# Mutating a minibinder against a YdhG-like protein

A loop phenylalanine stands out in this site on the YdhG-like domain-containing protein from Campylobacterales, offering a nonpolar ring on a surface rich in lysine and arginine. A 65-residue minibinder was mutated against this site, with the best design so far serving as the baseline. All structures and binding effects were predicted rather than measured, and may be mistaken.

Target sequence: MKRTSFEKDINGEYAELFLSVRDFIKICIGNDVKEKYSENITTLYSKEGGFCYIKVKDDYIHIGWFRGRHIADKYNFLFGKGKTIRGQKIYKLDKIARDTIKYYVNKTLIFLFEYNGLKNLKNN

Starting binder: DEDEDLEDEIFIAEVLMENGMEPRDLTEAEMDVLMATARRIGNNYPRELRAQMLMRALAEFRAAQ

Backbone model:
Amino acid sequence: MKRTSFEKDINGEYAELFLSVRDFIKICIGNDVKEKYSENITTLYSKEGGFCYIKVKDDYIHIGWFRGRHIADKYNFLFGKGKTIRGQKIYKLDKIARDTIKYYVNKTLIFLFEYNGLKNLKNN
Amino acid sequence: DEDEDLEDEIFIAEVLMENGMEPRDLTEAEMDVLMATARRIGNNYPRELRAQMLMRALAEFRAAQ
Repeated sequence: MKRTSFEKDINGEYAELFLSVRDFIKICIGNDVKEKYSENITTLYSKEGGFCYIKVKDDYIHIGWFRGRHIADKYNFLFGKGKTIRGQKIYKLDKIARDTIKYYVNKTLIFLFEYNGLKNLKNN
Repeated sequence: DEDEDLEDEIFIAEVLMENGMEPRDLTEAEMDVLMATARRIGNNYPRELRAQMLMRALAEFRAAQ
């Protein structure tokens, strides 16, 4: 029986960091956050849409911001060449990490609000 | 559609991870090939076959470089 990425991460060497990052992202989102588990990633979303995936990679938590291409990256922490997703590495949940995660959550919320509003207008 | 692109990119990321790779290890051109392939095949095939088609497309692109 295959384990989910979530089960691997919470039973691994960086479980404490993983859970603290996951919990902090959920606090920043502020709504009832739902989780989806696959063999490879843990996904965080709400009624507004998907925010990110998370997983342990090497010695850090990898956050894949789903709308990262559209976020103004004032901290210059985002990496990747995907069409939508950008990554962030969290080695420690210090003040800088918390500030940047909060910023990226807020920017994702703004994007999702505008995107959902535009889709509703097109459908009407 | 941004949602369709996101769903395709998530699927590509999962397939790469299943094959011991990470999305960040691909070039932009390689990612473009996978995105185009995912869009072309859509949901018209079982997941296992769609994953195999993605990895075949990547291998063929790399062989042609």

Initially, the binder's first helix ran from target Y115, past F66 and I85, to N40 and I41. The binder loop that follows it reached target K57 and F79.

## I10Q

I10Q, in the first helix, brought a large predicted loss. The isoleucine had rested against target F66, and the glutamine design could not be placed reliably. A polar amide was probably a poor partner for that ring.

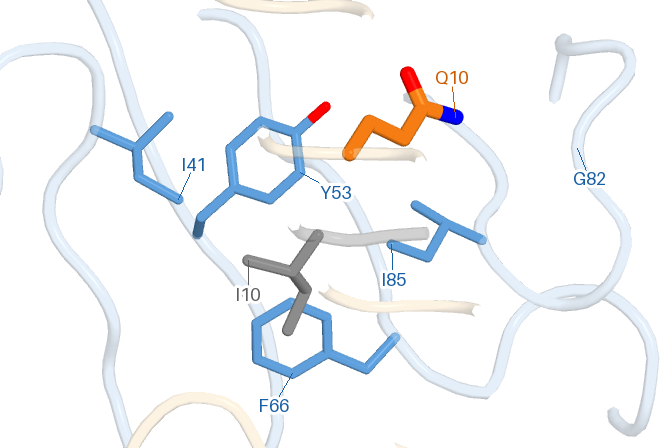
Binder I10Q, with the old side chain gray, the new one orange, and target residues including F66 and I85 blue. The close-ups each come from a single predicted structure, whose polar contacts are dashed; the discussion ignores those that don't recur across predictions.

## E22D

The loop mutation E22D was predicted to weaken binding. Glutamate had formed salt bridges with target K55 and K57, whereas aspartate only grazed K57. The charge was unchanged, so shorter reach was the likely cause.

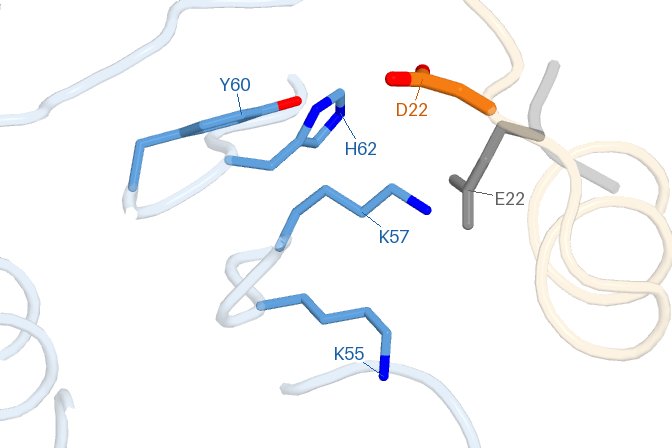
Binder E22D with target K55, K57, Y60 and H62.

## D3I, E18Y and E28Q

Together, D3I, E18Y and E28Q underperformed in silico. In the first helix, D3I removed salt bridges to target R67 and K119 and hydrogen bonds to Y115, while E18Y removed a hydrogen bond to target N40. In the second helix, Q28 gained a hydrogen bond to the target K81 backbone. The losses apparently outweighed the gains, though no mutation was isolated.

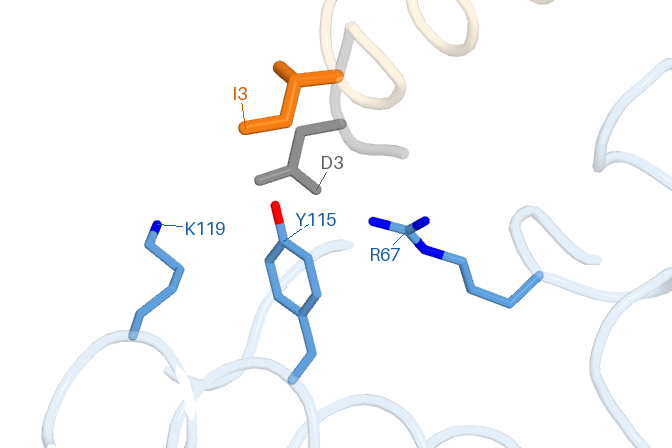
Binder D3I with target R67, Y115 and K119.

## E9S

The modelled interface deteriorated with E9S. From the first helix, glutamate had hydrogen-bonded to the backbone of target K83, T84 and I85, and to the T84 side chain. The mutant had no dependable pose, suggesting that a short hydroxyl could not replace a carboxylate reaching into this loop.

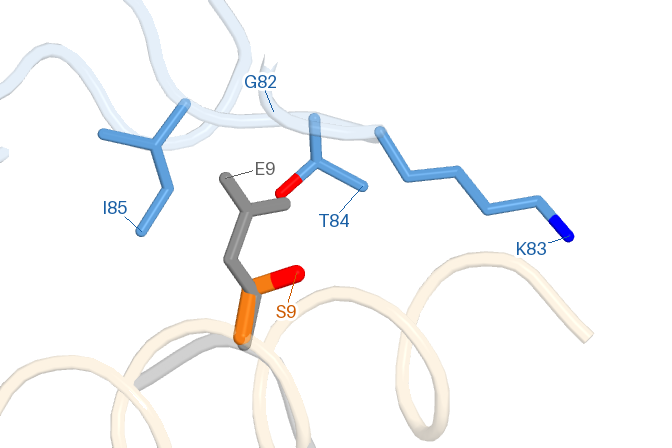
Binder E9S laid onto the earlier pose, beside target G82, K83, T84 and I85.

## E2H

E2H, at the start of the first helix, was predicted to be tolerated, leaving the baseline unchanged. Histidine gave up glutamate's hydrogen bond to target H70, kept contact with Y115 and added F111. Aromatic contact may have offset the lost bond.

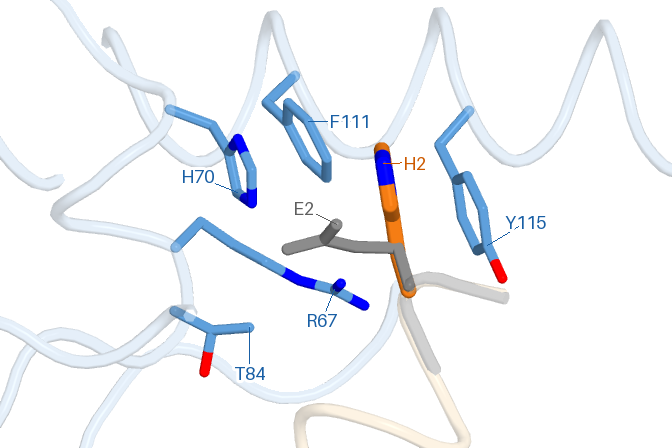
Binder E2H with target H70, F111 and Y115.

## E2S

E2S was predicted to strengthen binding and entered the baseline. Serine stayed against target Y115 and hydrogen-bonded to R67 instead of H70. Its small hydroxyl may have suited the helix tip in this arrangement.

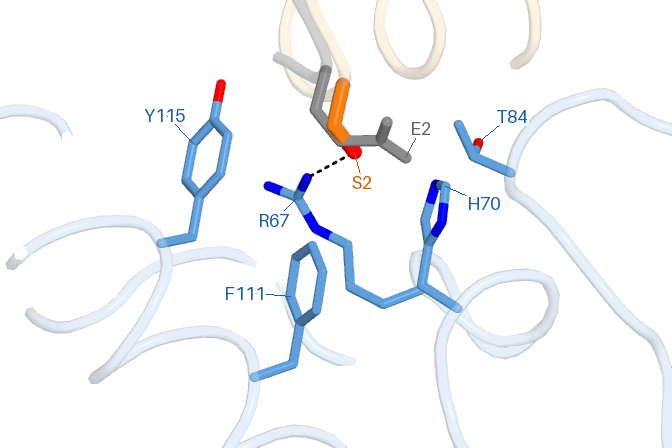
Binder E2S with target R67, H70 and Y115.

## D5L, E9R and E14M

Combining D5L, E9R and E14M in the first helix was predicted to be severely damaging. Binder D5 had touched target K83, E9 had held the K83–I85 backbone, and E14 had hydrogen-bonded to target S38. No trustworthy pose remained. Arginine cannot accept hydrogen bonds as glutamate does, but its share of the loss was unresolved.

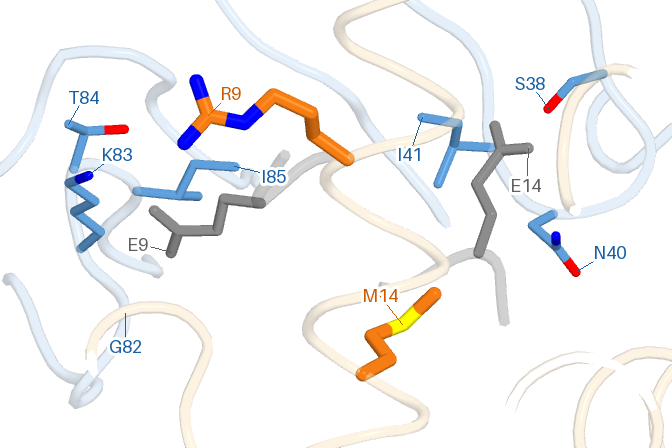
Binder E9R and E14M with target S38, N40, K83, T84 and I85.

## E14Y

E14Y underperformed badly in silico. Glutamate had made a hydrogen bond to target S38, and the tyrosine design found no convincing placement. The ring may have been too bulky here, or the carboxylate hard to replace.

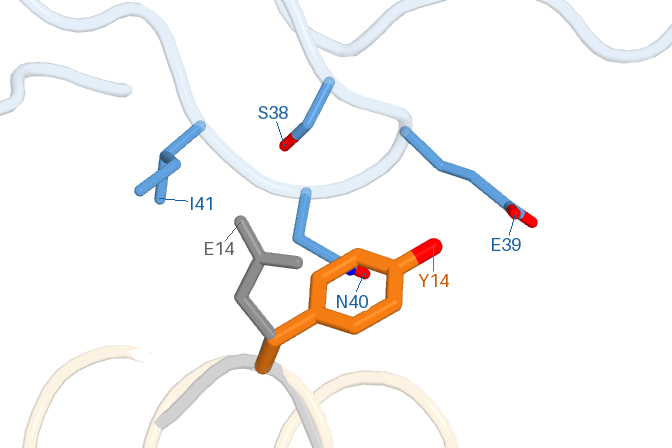
Binder E14Y laid onto the earlier pose, beside target S38, E39, N40 and I41.

## A13I

The modelled interface improved with A13I, which was carried forward. This first-helix alanine had made no consistent contact, while isoleucine reached target Y53 and I85. The larger nonpolar side chain probably filled spare room, outweighing the loss of binder E22's salt bridge to target K55.

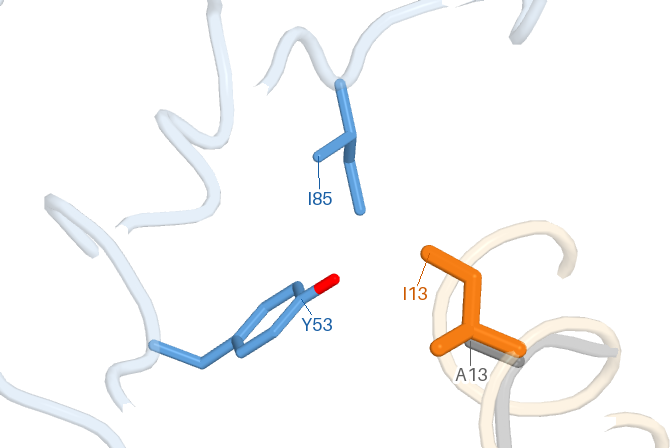
Binder A13I with target Y53 and I85.

## P23F

P23F, in the binder loop, was predicted to weaken binding greatly. Proline had no lasting target contact and the mutant's pose was uncertain, so the contacts did not explain the result.

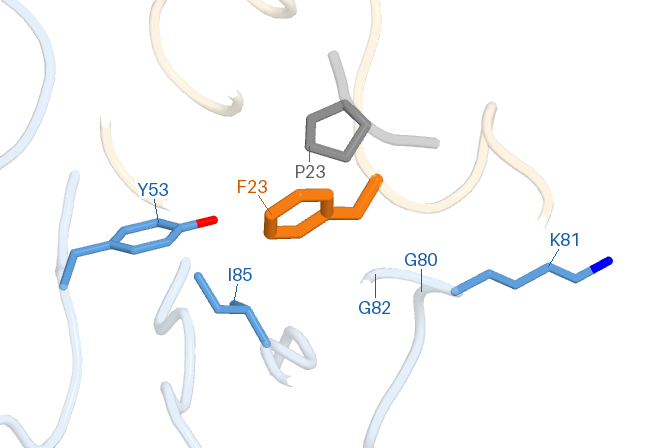
Binder P23F with target Y53, G80, K81, G82 and I85.

## D3M, D5L and E14S

A large predicted loss followed D3M, D5L and E14S. The original residues had supplied salt bridges to target R67, K119 and K83 and a hydrogen bond to S38. The binder now sat differently, with M3 brushing target K57, L5 near E39 and N40, and S14 near K83–I85. Removing these acids together may have cost the helix its orientation.

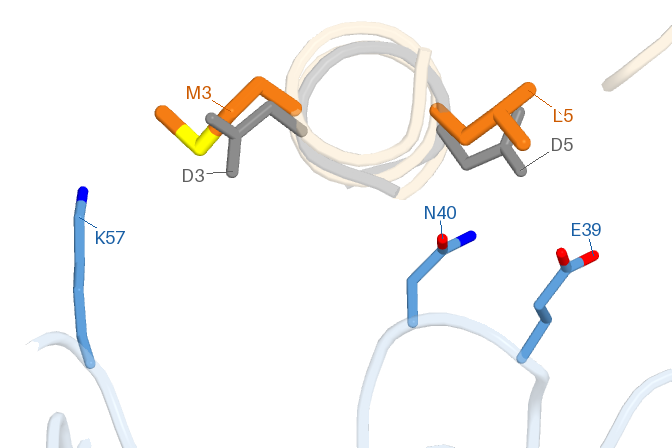
Binder D3M and D5L near target E39, N40 and K57, with the old binder laid onto the new pose.

## L6Q

With L6Q, the modelled interface deteriorated sharply. This first-helix leucine had nestled against target F66 and I85, and glutamine left the binder without a credible pose. As at position 10, a polar group seemed ill suited to the nonpolar patch.

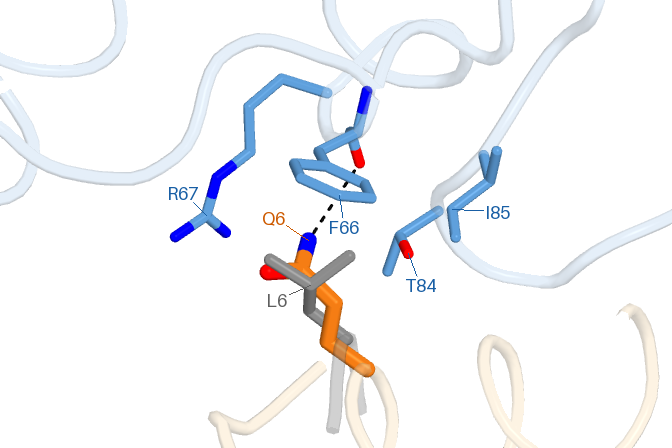
Binder L6Q with target F66, R67, T84 and I85.

## S2E, I10A and I13Q

The design carrying S2E, I10A and I13Q underperformed heavily in silico. Binder S2 had bonded to target R67, I10 had covered F66, and I13 had met Y53 and I85. No reliable placement emerged. Since glutamate at position 2 had supported a pose before, shrinking I10 and making I13 polar were the likelier causes.

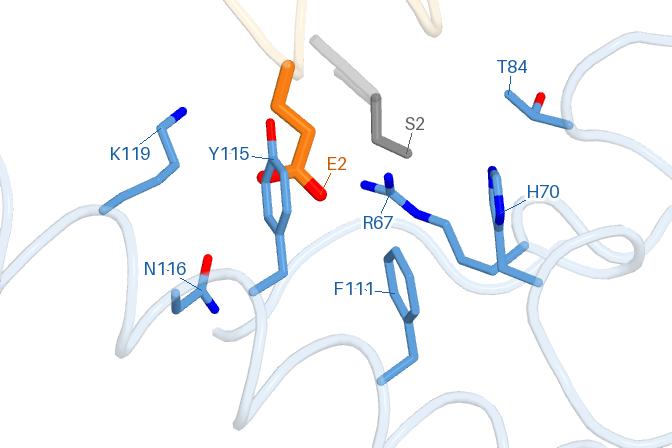
Binder S2E laid onto the earlier pose, beside target R67, H70, F111 and Y115.

## L6E

L6E was predicted to be damaging. Leucine's contacts with target F66 and I85 gave way to a different pose, in which glutamate lay against K55 and formed a salt bridge with K57. The cost of burying a charge on the nonpolar patch may have driven the move.

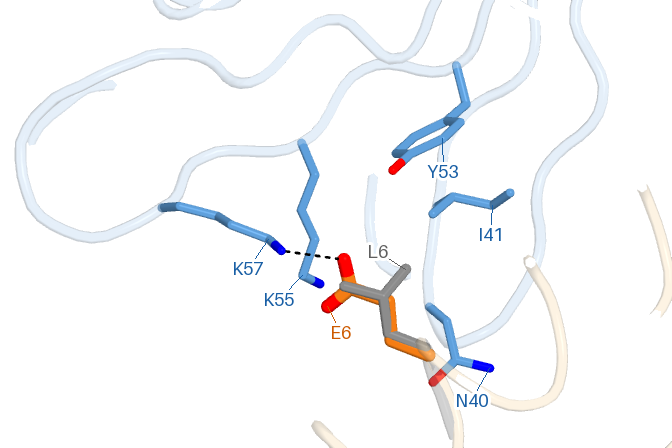
Binder L6E near target Y53, K55 and K57, with the old binder laid onto the new pose.

## S2E, P23F and R24E

Together, S2E, P23F and R24E gave a predicted gain and became the baseline. Binder E2 traded serine's hydrogen bond to target R67 for one to H70 and lay against F111 and Y115. In the loop, F23 settled against target H62, F79, G80 and R86. Binder R24 had bonded to target D58 and Y60 but sat near the positive K89; E24 formed a salt bridge with that lysine and touched F79.

P23F alone had brought a large predicted loss, and S2E undid an earlier gain. The charge reversal may have helped the loop seat the ring, but the credit belonged to the combination.

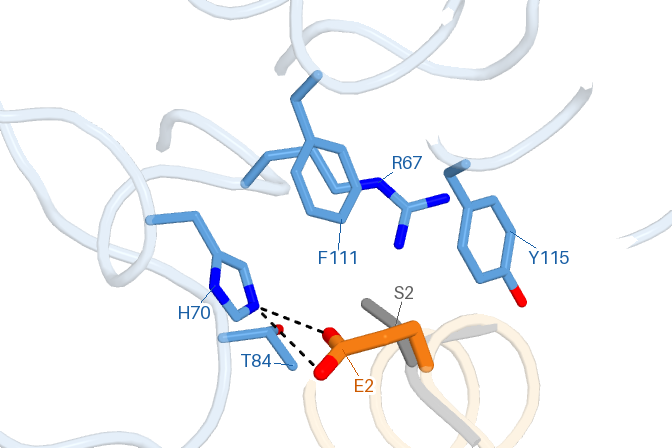
Binder S2E with target R67, H70, F111 and Y115.

## L6E, E14D and E24D

L6E, E14D and E24D were jointly predicted to weaken binding greatly. Binder E6 kept contact with target F66 and paired with R67, but lost I85. The shorter D14 retained target N40 but lost S38 and I41, while D24 kept F79 but lost the K89 salt bridge. Reduced nonpolar contact and shorter reach plausibly both contributed.

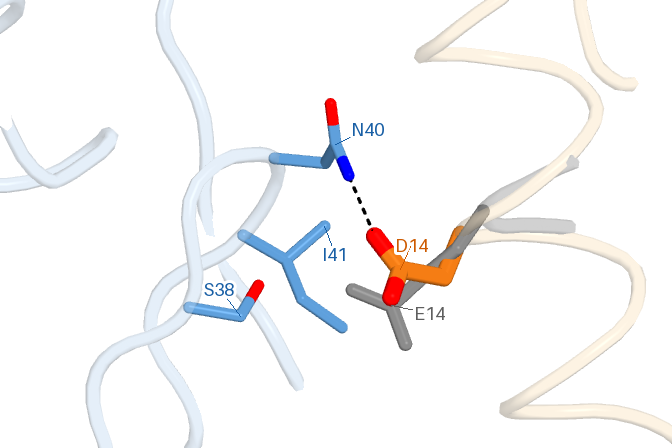
Binder E14D with target S38, N40 and I41.

## Final design: A13I, P23F and R24E

The best design carried A13I, P23F and R24E, with position 2 back at its original glutamate. It far outperformed the starting binder in silico, and its interface was predicted with confidence.

Final binder: DEDEDLEDEIFIIEVLMENGMEFEDLTEAEMDVLMATARRIGNNYPRELRAQMLMRALAEFRAAQ

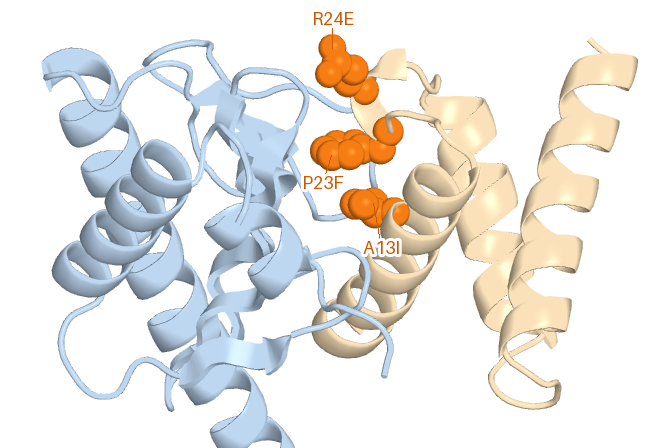
The final complex, with the target pale blue, the binder pale orange and side chains that differ from the start as orange spheres.

## What this target wants

The predictions favored a helix with a nonpolar face: binder L6, I10 and I13 over target F66, I85 and Y53, with the unmutated M17 extending toward I41. Around that face they favored glutamates, with binder E9 holding the target's K83–I85 backbone, E14 meeting S38 and N40, and E22 pairing with K57. Binder D3 supplied a negative charge for target R67 and K119, although it was only mutated in combinations.

Binder position 2 was more permissive, accepting glutamate, histidine or serine. An aromatic residue at 23 was favored only alongside E2 and E24, the latter facing target K89.

The predictions argued against polar residues on the nonpolar face, shorter side chains at 9 or 22, tyrosine at 14, and removing several of the first helix's acids at once.